How does a small helical protein hold on to a surface that is both charged and greasy? Our target, a UvrD-like helicase C-terminal domain-containing protein from Deinococcus, poses that problem. Its site sets arginines, a lysine and glutamates around a nonpolar patch, so a binder has to cover hydrocarbon while accommodating the charges beside it.

Here is the target: MLTLSRTYRSTRQITELTARVAATYNRAAAVVGVDRDGMPVQRLTDGPLAQLTAQAVKIMQAAGHANIAIVTRRTADADLLVPELMQHDVDAQPILNEQARYTGGVVILPVHLAKGLEFDAAIVCGADAATYDPTTEFETRLLYVSLSRGVHALAVVAQGELHPLLEHQRQLEVASNGGSR

And here is the starting binder, 63 residues long: PSPQKEQNFKEDLIMIISFFIDNLQSVKKKIKEQGFIKDTFEDLMDAIRKFLENLARAIKNLL

In silico complex, binder last:
């Protein structure tokens, strides 16, 4: 377990991704000086959100992370996902208002309640353009908030394609060829 | 407006306010680091302008 003195700064892999997102609206955000390596950011796409999110939880638990936050865009999304996650053997504690208490383990909460909190690992549930509109700065800042909750591990989960800012540039060029040829 | 649209607006409004606070804190930090009133006053005005632009965009997205 890493000490608390390093928990305010995410791993290099996470920070490089969050800096890329922040650079679209903050001219100073592109500078990254993180010397802390972690696991690659997990990208889970093209499937039902609850199934992919449960898969991300299990990957993170197998990597040794017990305190995992599943971050949704809206309170209603978190509320709807709880029973679906249970069907995939993930018992996520909902945090749907300011009075709810975090007791450790796997939690699910909307971004406006997650801001300012840090967890060992985070899963951005709905990391796509339909959930976070890439044409507005406000929604891009919300995406940054969601991406920034995990200190040691991050997964981004989308039912279809990932948000444009989250795509790997090499994979984007391959995907634009559409697999033809 | 539907109850779900009203709730979504409240959730967004919370975040708009939170981002405004972040912008003000960023300007405050620049004032402390640079020590120059002229530069920090221009930065404060830019932060306020960006906040207002973001607020207007958020309102447009809800209409």
């Amino acid at each position: 377990m890493l000490t608390l003195s390093r928990t305010y700064r995410s791993t290099r892999q996470i920070t490089e991704l969050t800096a890329r997102v922040a650079a679209t609206y903050n001219r100073a955000a592109a500078v990254v000086g993180v010397d802390r390596d972690g696991m690659p950011v997990q990208r889970l796409t093209d499937g039902p959100l609850a199934q992919l999110t449960a898969q991300a939880v299990k990957i993170m638990q197998a990597a040794g992370h017990a305190n995992i936050a599943i971050v949704t865009r809206r309170t209603a999304d978190a509320d709807l996902l709880v029973p679906e996650l249970m069907q995939h053997d993930v018992d996520a504690q909902p945090i749907l208002n300011e009075q709810a208490r975090y007791t450790g383990g796997v939690v699910i909460l909307p971004v406006h309640l997650a801001k300012g909190l840090e967890f060992d690992a985070a899963i951005v549930c709905g990391a796509d353009a339909a959930t976070y509109d890439p044409t507005t700065e406000f929604e891009t800042r919300l995406l940054y908030v969601s991406l920034s909750r995990g200190v040691h591990a991050l997964a981004v989960v989308a039912q279809g394609e990932l948000h444009p800012l989250l795509e790997h540039q090499r994979q984007l060029e391959v995907a634009s060829n559409g697999g033809s040829r | 407006p539907s109850p779900q649209k009203e709730q979504n607006f409240k959730e967004d409004l919370i975040m708009i306010i939170s981002f405004f606070i972040d912008n003000l804190q960023s300007v405050k930090k620049k004032i402390k680091e640079q020590g120059f009133i002229k530069d920090t006053f221009e930065d404060l005005m830019d932060a306020i302008r960006k906040f207002l632009e973001n607020l207007a965009r958020a309102i447009k997205n809800l209409l």

Every structure and binding effect we discuss comes from computation, and none is a laboratory measurement.

The binder presents its first helix to the site. At one end, its N8, E11 and D12 meet a target loop carrying R73 and R74. In the middle, its M15, I16 and F19 cover the patch around the target's F138 and L142. Its S18 and D22 reach the target's K115, and its N23 reaches R141. Each step makes one or more swaps in the binder and is judged against the reference, the best design so far.

## Step 1: position 18

S18A leaves predicted binding essentially unchanged. Serine hydrogen-bonds to the target's K115, whereas alanine only rests against it. That bond apparently adds little, and we keep the starting design as the reference.

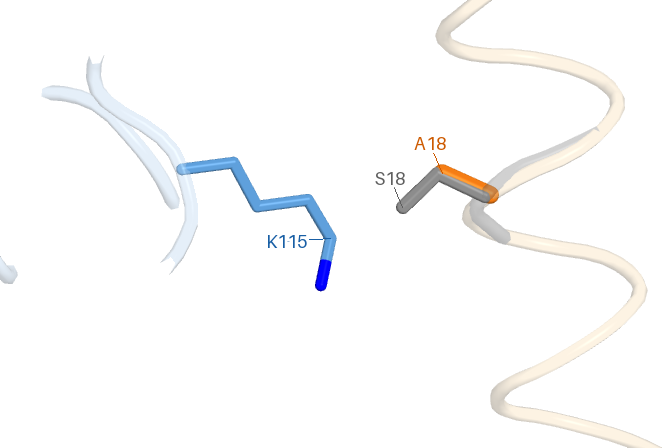
S18A beside the target's K115, with the old side chain in gray, the new one in orange and target residues in blue. Here and below, any dashes link polar atoms that lie close in one sampled model; the text follows the consensus of the predictions, so the two can differ.

## Step 2: position 12

With D12K, predicted binding is sharply reduced. Aspartate forms salt bridges with the target's R73 and R74, while lysine retains only the contact with F138. The binder's N8 and E11 also lose their polar links to R74. A positive charge facing these arginines probably unsettles that whole end of the interface, even with the target's E139 nearby. We keep D12.

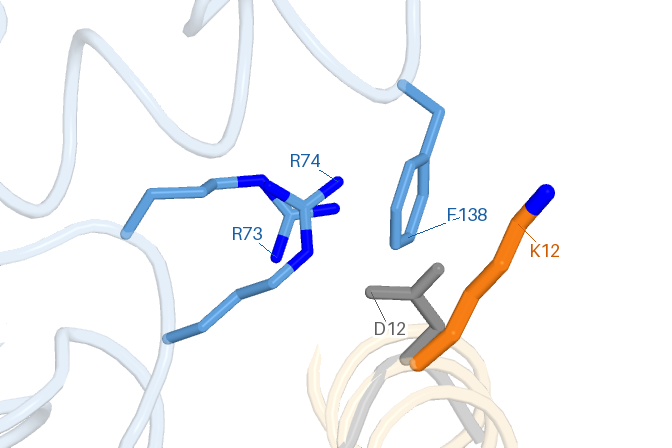
D12K with the target's R73, R74 and F138.

## Step 3: positions 15 and 18

M15W/S18D improves predicted binding. Tryptophan keeps methionine's contacts with the target's H112, K115, F138 and L142, and extends to V111 and V145. Aspartate turns the hydrogen bond with K115 into a salt bridge. In exchange, the binder's F19 loses touch with K115 and V145, and its D22 no longer pairs with K115. This step alone cannot divide the credit, and both swaps enter the new reference.

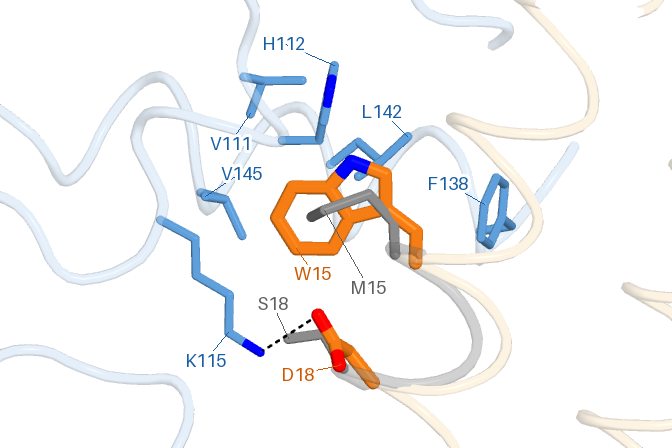
M15W/S18D among the target's V111, H112, K115, F138, L142 and V145.

## Step 4: positions 11 and 19

Predicted binding is reduced by E11Y/F19Q. Tyrosine finds a hydrogen bond to the target's E98, but gives up glutamate's salt bridge with R74 and its hydrogen bonds to T75. Glutamine bonds to the backbone of the target's F138 but leaves L142, which phenylalanine covered. Either loss could matter, and neither swap is kept.

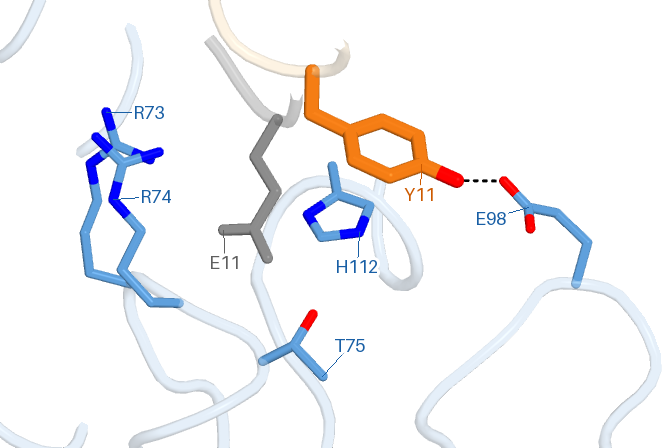
E11Y with the target's R73, R74, T75, E98 and H112.

## Step 5: positions 15 and 19

For W15D/F19M, predicted binding is about the same. Aspartate still touches the target's H112, F138 and L142, though not V111, K115 or V145, and methionine keeps phenylalanine's partners. The salt bridge to K115 passes from the binder's D18 to D22. The contacts do not explain why a charge is tolerated beside this greasy patch, but tryptophan's bulk seems dispensable. The reference stays.

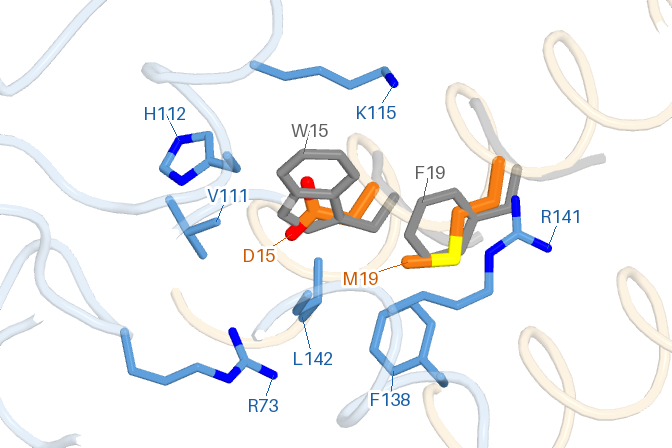
W15D/F19M near the target's V111, H112, K115, F138, R141 and L142.

## Step 6: positions 8 and 57

N8Y/R57H reduces predicted binding. Tyrosine meets the target's R74 much as asparagine does, keeping a hydrogen bond made by the binder's backbone. On the second helix, histidine loses arginine's contact with the target's T136, perhaps because it is shorter. That is the visible loss, though tyrosine may also contribute. We drop both.

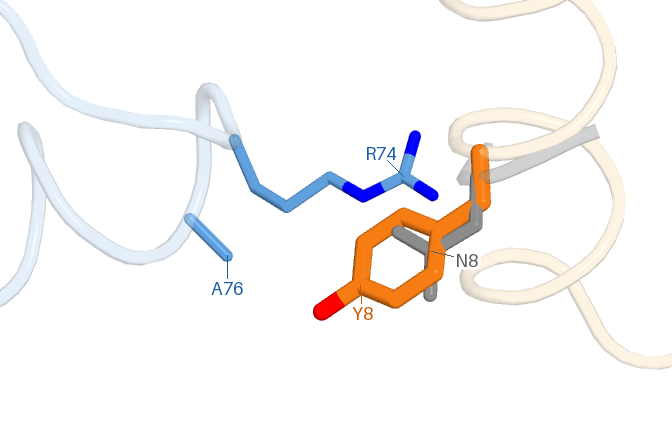
N8Y next to the target's R74 and A76.

## Step 7: positions 11 and 15

Under E11S/W15Y, predicted binding is reduced. Serine still touches the target's H112, but loses the salt bridge with R74 and the hydrogen bonds to T75. Tyrosine preserves most of tryptophan's packing and bonds to the backbone of the target's V111. The lost polar network, shared with step 4, is the likelier cause, although both steps involve a second swap. The reference holds.

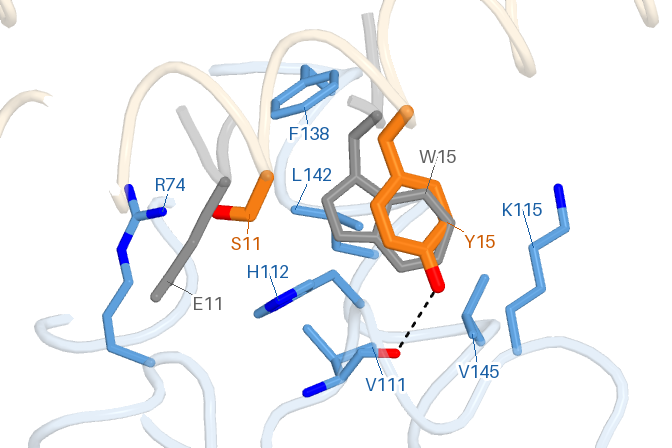
E11S/W15Y with the target's R74, V111, H112, K115, F138, L142 and V145.

## Step 8: position 18

D18Y brings a large reduction in predicted binding. Tyrosine lies against the target's K115 without aspartate's salt bridge. Farther away, the binder's N23 loses R141 and its K50 loses E137, while its D22 and K60 gain salt bridges with R141 and E98. Such scattered changes suggest that the bulky ring shifts how the binder sits. We retain D18.

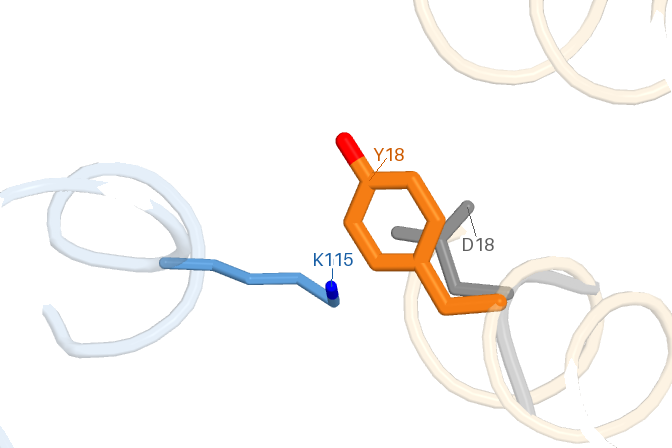
D18Y against the target's K115.

## Step 9: positions 7 and 16

Predicted binding is greatly reduced with Q7R/I16L. In the reference, Q7 only grazes the target's T75, and I16 rests on its F138. The variant cannot be placed reliably, so we have no new contacts to read. Extra positive charge near the target's arginines or an altered fit against F138 could be responsible. Both swaps are set aside.

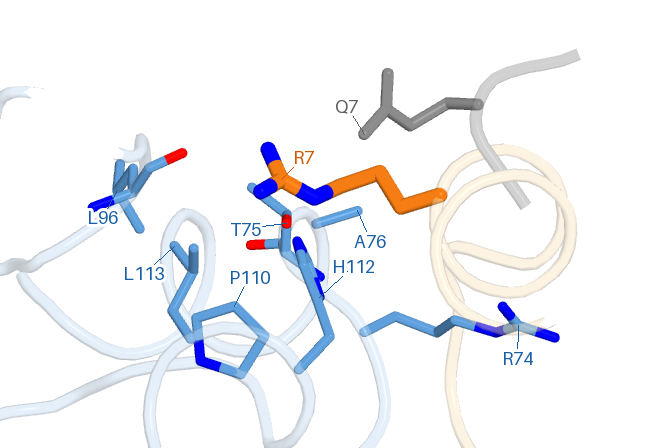
Q7R, with the variant laid onto the earlier design's pose, near the target's R74, T75, A76 and H112.

## Step 10: positions 8 and 22

N8Q/D22F strongly reduces predicted binding. Glutamine preserves asparagine's contacts with the target's R74, and phenylalanine, like the aspartate it replaces, hardly reaches R141. The contacts leave this drop unexplained, and we carry neither swap forward.

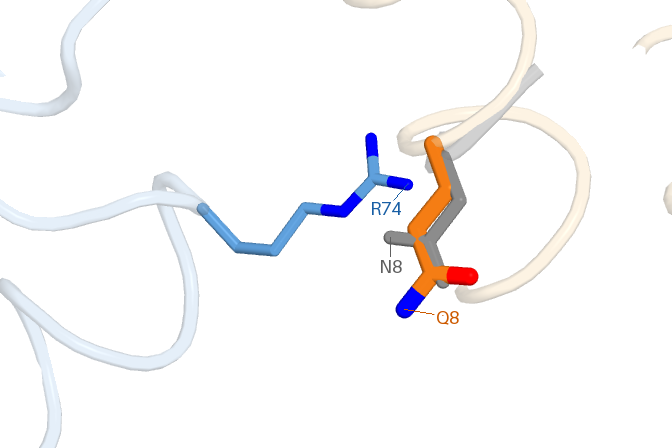
N8Q beside the target's R74.

## Step 11: position 15

With W15M, predicted binding is improved. Methionine gives up the target's V111 and V145, but the binder's F19 regains K115 and V145. The binder's D18 now lies against K115 without a salt bridge. A slimmer, flexible side chain plausibly lets its neighbor settle onto the patch. This becomes the reference, and since it differs from the start only by S18D, tryptophan is not needed for the gain in step 3.

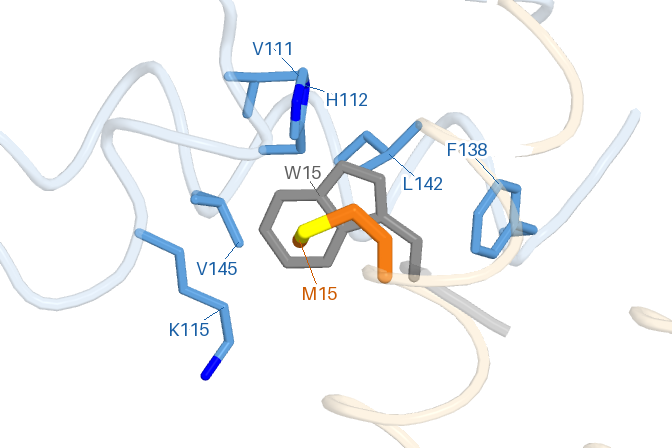
W15M among the target's V111, H112, K115, F138, L142 and V145.

## Step 12: positions 11 and 22

E11Q/D22E makes no clear difference to predicted binding. Glutamine loses the salt bridge with the target's R74 but keeps the hydrogen bonds to T75, unlike tyrosine or serine. The longer glutamate at 22 pairs with the target's R141 as well as K115. The T75 bonds may matter more than the charge at 11, or the swaps may offset each other. We stay with the reference.

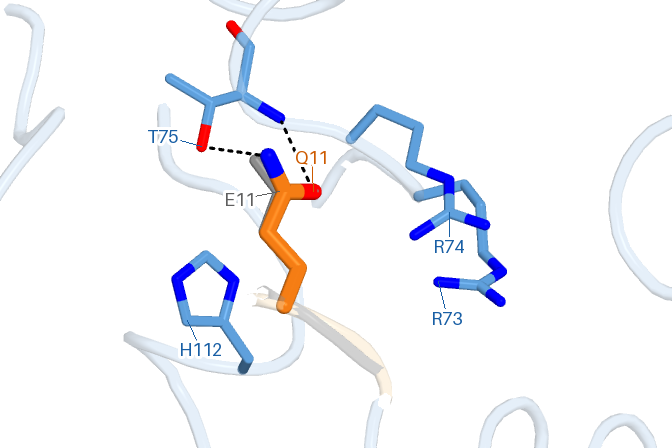
E11Q with the target's R73, R74, T75 and H112.

## Step 13: position 37

Predicted binding is effectively unchanged by I37N. This position lies in a binder loop, where neither residue makes lasting contact with the target, which probably explains the indifference. The swap is not adopted.

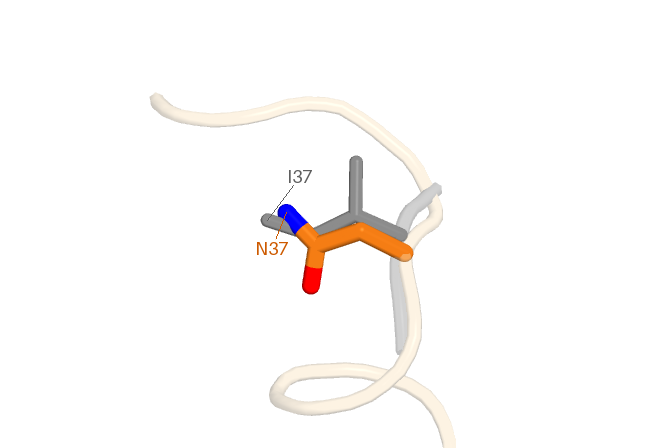
I37N, with no target residue close enough to be drawn.

## Step 14: positions 18 and 23

After D18A/N23D, predicted binding stays about level. Alanine touches the target's K115, as aspartate does, while position 23 trades a hydrogen bond with the target's R141 for a salt bridge. The new acid may compensate for the one removed, but the pair cannot establish that. The reference stands.

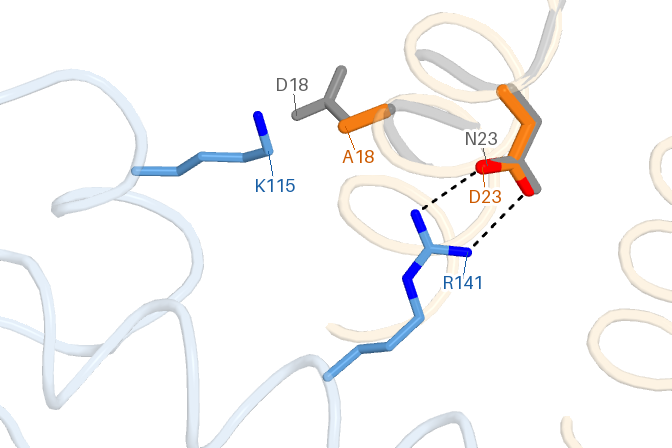
D18A/N23D with the target's K115 and R141.

## Step 15: position 16

I16K gives reduced predicted binding. Lysine still touches the target's F138, but the binder's N54, on the second helix, no longer does. A branched, nonpolar side chain probably supports the packing around this ring better than a flexible, charged one. We keep I16.

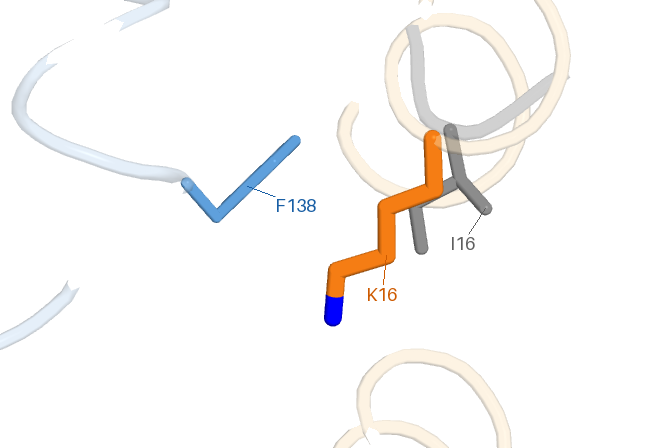
I16K against the target's F138.

## Step 16: position 22

D22V leaves predicted binding much as it is. Valine loses the salt bridge with the target's K115 and only brushes R141, and the binder's F19 slips away from K115. That salt bridge appears dispensable, and the reference is unaltered.

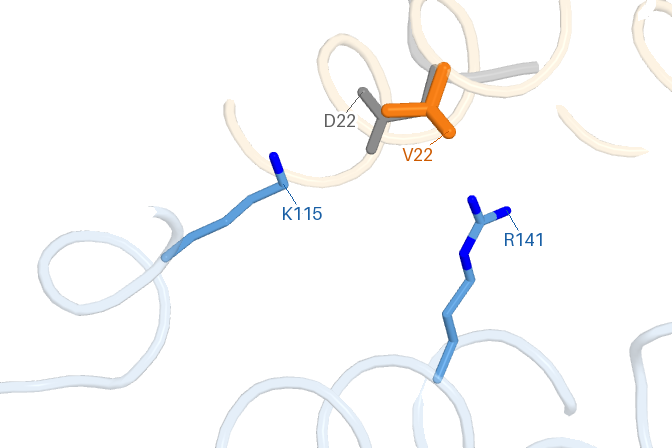
D22V near the target's K115 and R141.

## What the target wants

The best design overall is the one from step 11: PSPQKEQNFKEDLIMIIDFFIDNLQSVKKKIKEQGFIKDTFEDLMDAIRKFLENLARAIKNLL

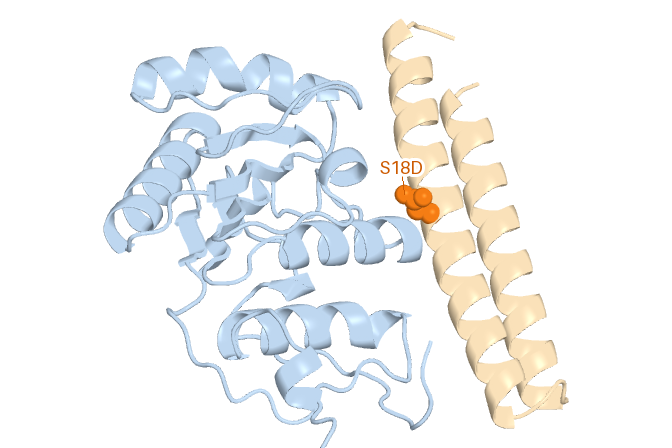
The whole final complex, with the target in pale blue, the binder in pale orange and the side chain that differs from the start as orange spheres.

Its only change from the start is S18D, yet its predicted binding is greatly improved and its interface is modelled with confidence. Negative charge near the target's K115 is a plausible reason, but D18 forms no salt bridge in this model, so the contacts alone do not explain the gain.

The predictions favor a first helix with polar ends and a nonpolar middle. They favor an acid at binder position 12, facing the target's R73 and R74, and a side chain at 11 that can hydrogen-bond to T75. Over the patch around the target's F138 and L142, they favor methionine at 15 over tryptophan, alongside isoleucine at 16 and a nonpolar residue such as phenylalanine at 19. At 18, a small acid does best. The binder's N23 meets R141, and K50, N54 and R57 on its second helix add contacts with the target's E137, F138 and T136.

Position 22 accepts valine, and loop position 37 accepts asparagine. The clearest things to avoid, by these predictions, are lysine at 12 or 16 and a bulky ring like tyrosine at 18.